Reshaping a minibinder for a MarR family regulator

The target is a transcriptional regulator of the MarR family from Actinomycetes, and the binder is a small helical protein of 82 residues.

Target sequence: MAIDLGPNPLALERQVCFALSIASRSVIAIYRPLLEPHGLTHPQYLVLLALWDSAPRSVTELSRVLRAEPATLSPLLKRLETTGYISRGRSAEDERQLAVDLTGAGRDLRAEAEKIPYRVVEELGMGLGELEDLHAALTTVIRATRGAPAGSPGRRGSPQDLDGGERGG

Starting binder: SSLSSSSREELKKIFLSLFRILFGKDYFLEAQDALDYLIERRENGDDDDDDDKTVRAAAAAFDFEGNDEITEYLSEFASLLR

In silico complex, binder last:
């Protein structure tokens, strides 16, 4: 592939990784004044988004969905519990696992939170088409850097597991 | 580590009080999350001698990456947890 990056291919302002880092911090900063009245940080808000989608969840499920290590989640969950939005208890199915569920206050917060995306779009000042293009580009990057799903390296679109010795060829 | 668990919590309280004076309320909630994370890493024995790596992880996880003043402040906290 003959890609010509032009002069100064190492220039900082041309680096996609730098642009992504700055854009992420800038967009998250828009959320901060919207979340602060509720006592929330942005990562705590992401935990709530996952729980509004499905609750209860184990810490392992939250770690996977949010791509966050359990050590990172632990203080977030403690703070969310102190603020009154979640509860944690032993799973009925496995006493060694904590089940994380929403409280009534956490469920009620969802209605207020549904306003946040509209405020963020307003602050960005981007048109819907521009946001859709951005989301598609970011999704492409996320997929390209994830590597293939389990069963995709050396495989193409089958969802079933494929082991080296399980199939004759 | 040389600090007891109660000493680490007292150090956290001191650092949060100073944080509010130094940085106001900006990032205060994130600082709480980050200090709790640093203490938990120490208490669980997950720290090795790489405080810089641990603080960089906190900066990324709690959304103050690129804020050098806050990152340095957390580095000082991490070093005192030893």
């Amino acid at each position: 592939m003959a890609i010509d990056l032009g002069p100064n291919p190492l220039a900082l302002e041309r680096q996609v990784c730098f642009a992504l880092s700055i854009a992420s911090r800038s967009v998250i900063a828009i959320y901060r004044p919207l979340l602060e009245p509720h006592g929330l940080t942005h990562p705590q808000y992401l935990v709530l988004l996952a729980l509004w989608d499905s609750a209860p969840r184990s810490v392992t499920e939250l770690s996977r969905v949010l791509r966050a290590e359990p050590a990172t989640l632990s203080p977030l969950l403690k703070r969310l519990e102190t603020t009154g939005y979640i509860s944690r208890g032993r799973s009925a199915e496995d006493e060694r696992q904590l089940a994380v569920d929403l409280t009534g206050a956490g469920r009620d917060l969802r209605a207020e939170a549904e306003k946040i995306p509209y405020r963020v779009v307003e602050e960005l000042g981007m048109g819907l088409g521009e946001l859709e293009d951005l989301h598609a580009a970011l999704t492409t990057v996320i997929r390209a850097t994830r590597g293939a799903p389990a069963g995709s390296p050396g495989r193409r679109g089958s969802p079933q597991d494929l082991d080296g010795g399980e199939r004759g060829g | 580590s040389s600090l007891s668990s109660s000493s680490r919590e007292e150090l956290k309280k001191i650092f949060l009080s100073l944080f509010r004076i130094l940085f106001g309320k900006d990032y205060f909630l994130e600082a709480q999350d980050a200090l709790d994370y640093l203490i938990e890493r120490r208490e669980n024995g997950d720290d090795d001698d790489d405080d810089d790596k641990t603080v960089r992880a906190a900066a990324a996880a709690f959304d103050f990456e690129g804020n050098d003043e806050i990152t340095e402040y957390l580095s000082e906290f991490a070093s005192l947890l030893r």

The site on the target was mostly helical. It included a fairly nonpolar patch formed by A71, T72, P75 and L76, bordered by S74 and the positively charged K78 and R79. Nearby lay a loop of G39, L40 and T41, and another positive residue, R32. The binder met this surface mainly with its second helix, joined by its third helix and neighboring loops.

Every structure and outcome here is a computed prediction, with no measured affinity behind it. A script chose the substitutions, and each variant was built from, and compared with, the best design so far.

Variant 1. D36E lengthened an acidic side chain on the binder's second helix, where the aspartate had formed a salt bridge with target R79. The variant outperformed the start in silico and became the best design so far. The glutamate paired with target K78 and rested against P75, while binder D33 took over the bridge to R79. Binder L29 also gained contact with R79, and binder K12 no longer sat near that like charge. The extra reach probably let the two acids each serve a different positive residue.

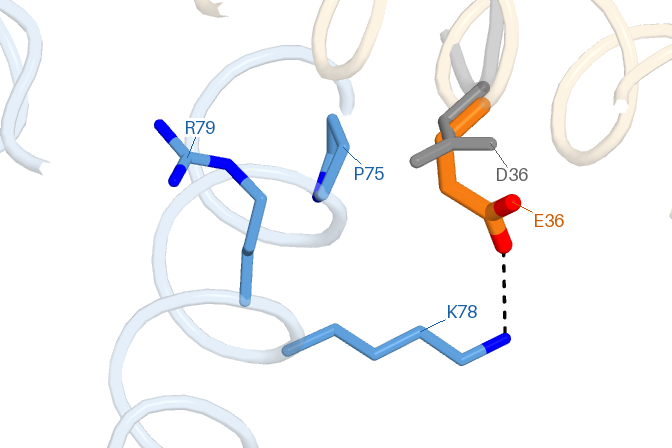
D36E near target P75, K78 and R79, with the old side chain in gray, the new one in orange and the target's residues in blue. Here and below, any dashes link polar atoms that lie close in one sampled model; the text counts only contacts that most of the models share.

Variant 2. Y37F and E40R both altered the second helix, where the tyrosine had lain against target A71 and T72 and the glutamate had hydrogen-bonded to target S74. The pair was predicted to be very harmful and was dropped. No reliable binding arrangement emerged. An arginine near target K78 might be repelled, but the loss of the tyrosine's hydroxyl could also have mattered.

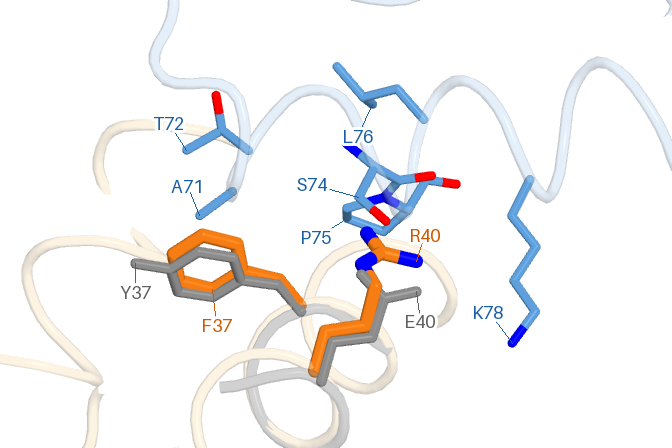
Y37F and E40R overlaid on the earlier design's pose, with target A71, T72, S74, P75, L76 and K78.

Variant 3. E36P replaced the binder glutamate that touched target P75 and bridged to K78, while F62Y altered a third-helix ring that sat on target T72, P75 and L76. This variant underperformed badly in silico and was discarded. The proline made no lasting contact, although binder E40 picked up the bridge to K78. The tyrosine kept L76 and hydrogen-bonded to the backbone of T72. Proline was the likelier culprit, since it removes the charge and tends to disrupt a helix.

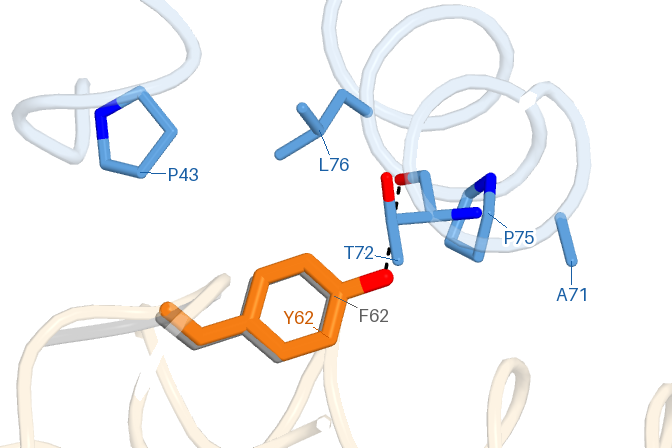
F62Y beside target P43, A71, T72, P75 and L76.

Variant 4. L29F, E30S and E65N came together. The leucine had nestled against the target's E36, G39, L40 and R79, and E30 had bridged to target R32 while touching T41. Binder E65 had only grazed target R25. The set was predicted to destabilize the complex severely and was not kept. The binder could not be placed with any certainty. A ring may have been too bulky at position 29, and serine could not replace the salt bridge, but neither effect was isolated.

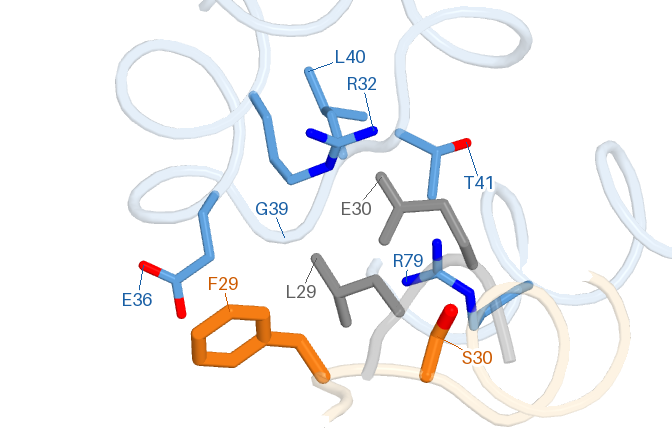
L29F and E30S superimposed on the earlier design's pose, with the target's R32, E36, G39, L40, T41 and R79.

Variant 5. A57K and F62Y changed the third helix, where the alanine had no consistent target contact and the phenylalanine covered target T72, P75 and L76. The combination was predicted to be helpful, and both substitutions were carried forward. The tyrosine stayed against T72 and L76 and again hydrogen-bonded to the T72 backbone, while the lysine just brushed target E69. A ring with a polar anchor plausibly suited this patch, though the lysine may share the credit. The result also strengthened the suspicion against proline in variant 3.

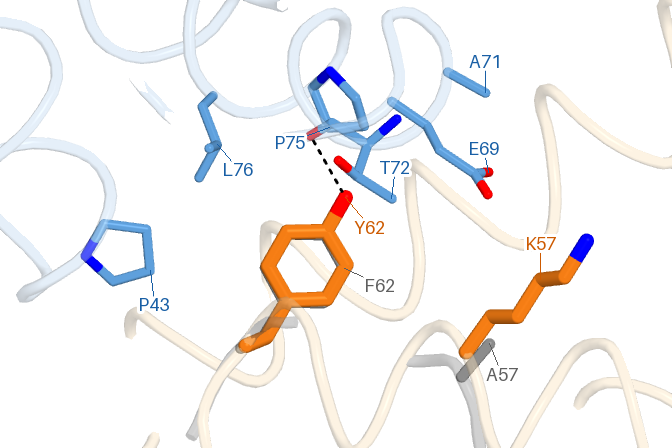
F62Y and A57K with target P43, E69, A71, T72, P75 and L76.

Variant 6. L29I swapped in an isomer of the binder leucine that touched the target's E36, G39, L40 and R79. It was predicted to be very harmful, so leucine stayed. The isoleucine touched target T41 instead, and the whole binder shifted, pulling its D33 off target L76 and its E40 off P75. Isoleucine is just as hydrophobic but branches closer to the backbone, so this spot appeared to depend on shape.

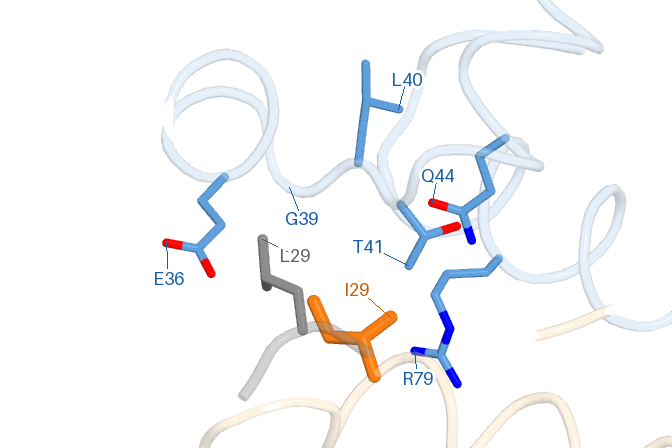
L29I among the target's E36, G39, L40, T41, Q44 and R79.

Variant 7. E30Y, Y37V and G66Y changed the binder's partner for target R32 and T41, the ring on target A71 and T72, and a loop glycine with no regular contact. The variant fell far short in silico and was set aside. The prediction gave no dependable pose. Losing a salt bridge and shrinking an interface ring could each have hurt, as could stiffening the loop.

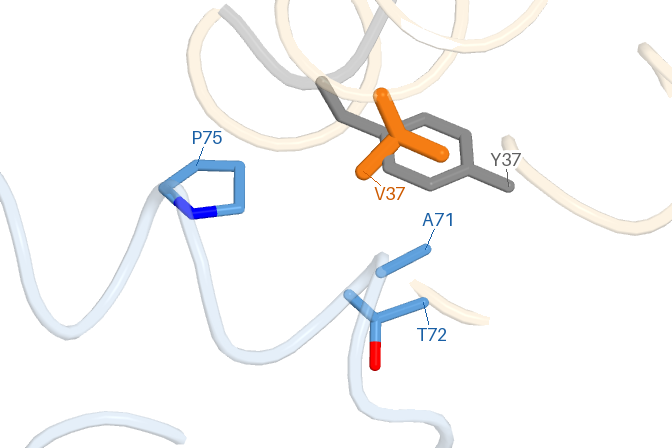
Y37V placed on the earlier design's pose, near target A71, T72 and P75.

Variant 8. L18R and I21E altered first-helix residues with no stable target contacts. E40M, made alongside them, replaced a glutamate that hydrogen-bonded to target S74, touched P75 and bridged to K78. The trio was predicted to stabilize the complex and became the best design so far. Methionine gave up the polar bonds but lay along S74, P75 and K78, while R18 and E21 made no steady contact. A flexible nonpolar chain may suit the proline ring and the lysine's hydrocarbon stem, although the first-helix changes could have helped indirectly.

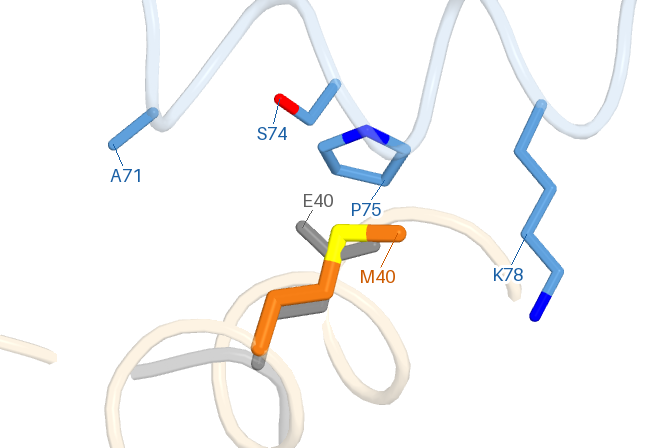
E40M next to target A71, S74, P75 and K78.

Variant 9. E9Q, K57V and Y62L were combined. Binder E9 had skimmed target K78, K57 by now had no persistent contact, and Y62 had held target T72 and L76. The variant was predicted to be strongly harmful and was abandoned. No trustworthy pose was found. Leucine has neither the ring nor the hydroxyl of tyrosine, making it the most obvious suspect among the three.

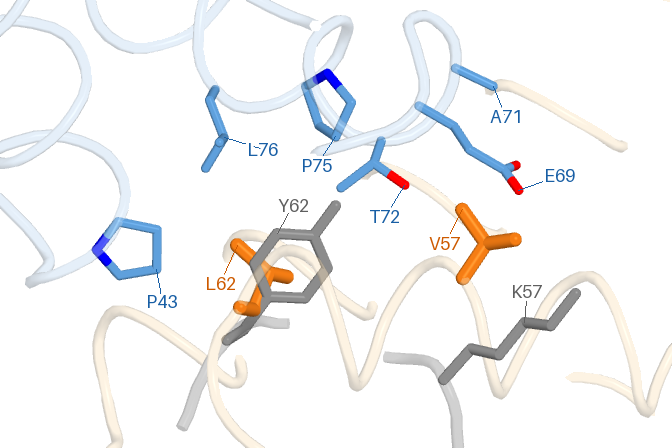
Y62L and K57V with target P43, E69, A71, T72, P75 and L76.

Variant 10. Y27F changed a binder loop residue leaning on target R32, and L29G removed the side chain touching target G39, L40 and R79. The pair underperformed in silico and was not retained. Phenylalanine preserved the R32 contact, but glycine made only glancing contact with target T41 and R79. Binder Q32 gained a hydrogen bond to R79. The missing leucine packing probably explained the decline, which was nevertheless milder than with isoleucine.

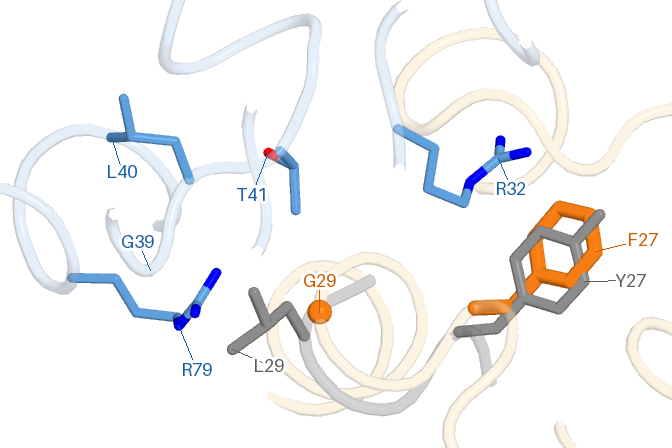
L29G and Y27F beside target R32, G39, L40, T41 and R79.

Variant 11. E30Y and E36Y replaced the binder's salt-bridge partners for target R32 and K78, and Y62H changed the ring on target T72 and L76. Together they were predicted to destabilize the complex greatly, and none was kept. The binder found no convincing position. Removing two acids from a face that met positive charges was a plausible cause, but the smaller histidine may have contributed.

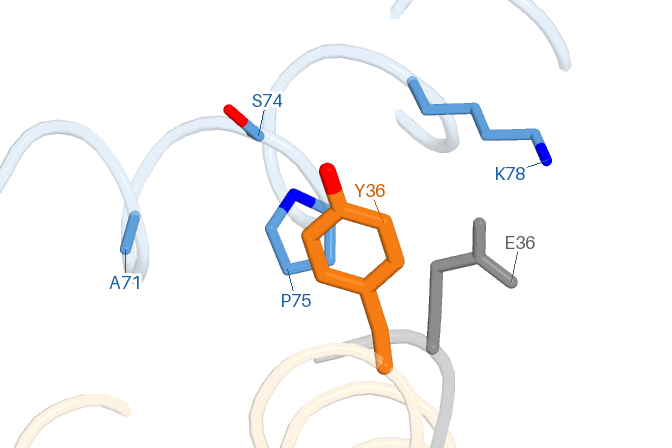
E36Y mapped onto the earlier design's pose, with target A71, S74, P75 and K78.

Variant 12. L29R and Y62R put arginines where the binder had contacted target G39, L40 and R79 with leucine, and T72 and L76 with tyrosine. The variant underperformed by a wide margin in silico and was rejected. Its placement on the target was uncertain. Both substitutions probably disturbed close packing, and position 29 would have brought a positive charge toward R79.

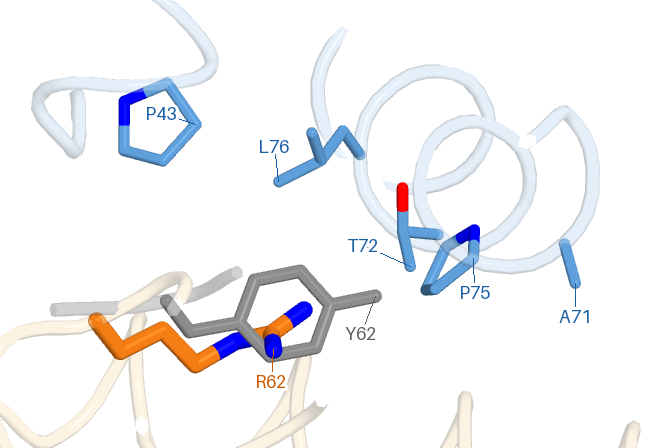
Y62R overlaid on the earlier design's pose, near target P43, A71, T72, P75 and L76.

Variant 13. D26E lengthened a binder loop residue that had no sustained contact with the target. It was predicted to be harmful, and aspartate remained. The glutamate made no such contact either, so the interface did not explain the result. An effect on the loop's shape was one possibility.

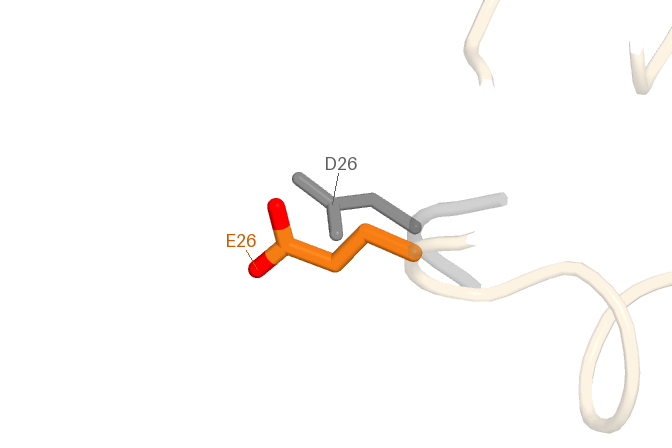
D26E, with no target residue close enough to be drawn.

Variant 14. D33Y, E36W and M40R rewrote the second helix. D33 had touched target L76 and bridged to R79, E36 had touched P75 and bridged to K78, and M40 had lain along S74, P75 and K78. The set was predicted to be highly harmful and was dropped. No credible pose remained. Trading two acids for bulky rings while adding a positive charge probably made the helix a poor match for K78 and R79.

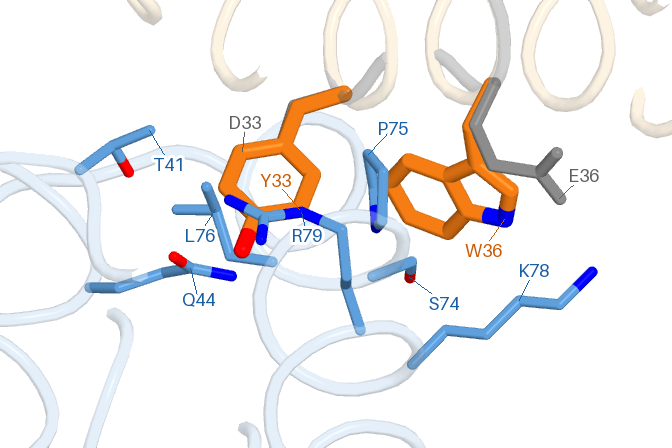
D33Y and E36W superimposed on the earlier design's pose, with target T41, Q44, S74, P75, L76, K78 and R79.

Variant 15. Y27Q, E30Y and M40Y changed the ring on target R32, the acid bridging to that same arginine, and the methionine along target S74, P75 and K78. The variant greatly underperformed in silico and was not adopted. Q27 still touched R32. Y30 lay against target R32, T41 and H42 and hydrogen-bonded to the H42 backbone, but the salt bridge was gone. Y40 touched target A71 and S74, leaving P75 and K78, and binder Y62 lost its packing against T72. The new contacts apparently did not make up for those lost.

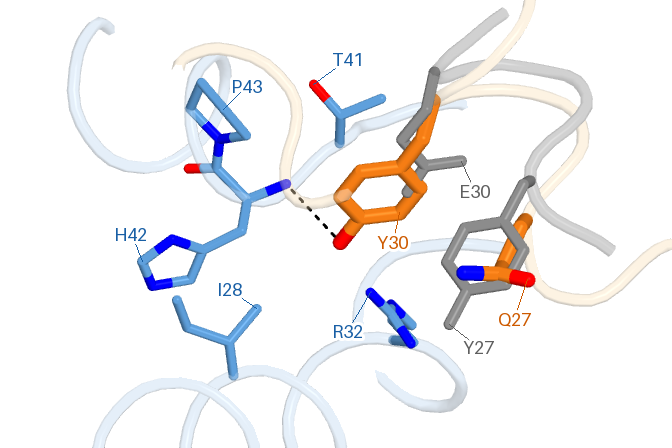
E30Y and Y27Q with target I28, R32, T41, H42 and P43.

The best design overall was variant 8, carrying L18R, I21E, D36E, E40M, A57K and F62Y. It far outperformed the start in silico, and its interface was predicted with confidence.

Final binder: SSLSSSSREELKKIFLSRFRELFGKDYFLEAQDALEYLIMRRENGDDDDDDDKTVRKAAAAYDFEGNDEITEYLSEFASLLR

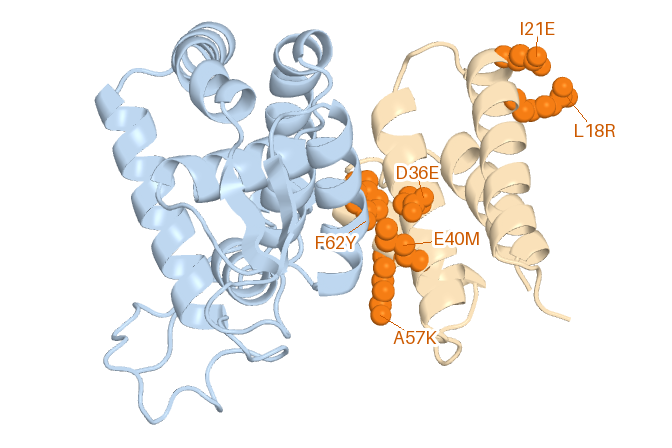
The whole final complex, with the target in pale blue, the binder in pale orange and the side chains that differ from the start as orange spheres.

For this target, the predictions favor a binder helix that offers acids to the site's positive charges: E30 for target R32, D33 for target R79 and E36 for target K78. At binder position 36, the longer glutamate was preferred to aspartate. At position 29, they favor leucine, fitted against target G39, L40 and R79.

Around the target's nonpolar patch, the predictions favor binder Y37 on A71, T72 and P75, a flexible M40 along S74, P75 and K78, and Y62 on T72 and L76, with its hydrogen bond to the backbone. These three preferences are less certain, because those positions only changed alongside others. Binder Y27 on target R32 and binder K25 paired with target E36 supported the edge of the modelled interface.

The predictions argue against isoleucine at binder position 29 and glutamate at 26, each tested alone. More tentatively, they argue against proline in the contact helix, arginine at 29, 40 or 62, smaller side chains at 37 or 62, and aromatic rings in place of the salt-bridging acids.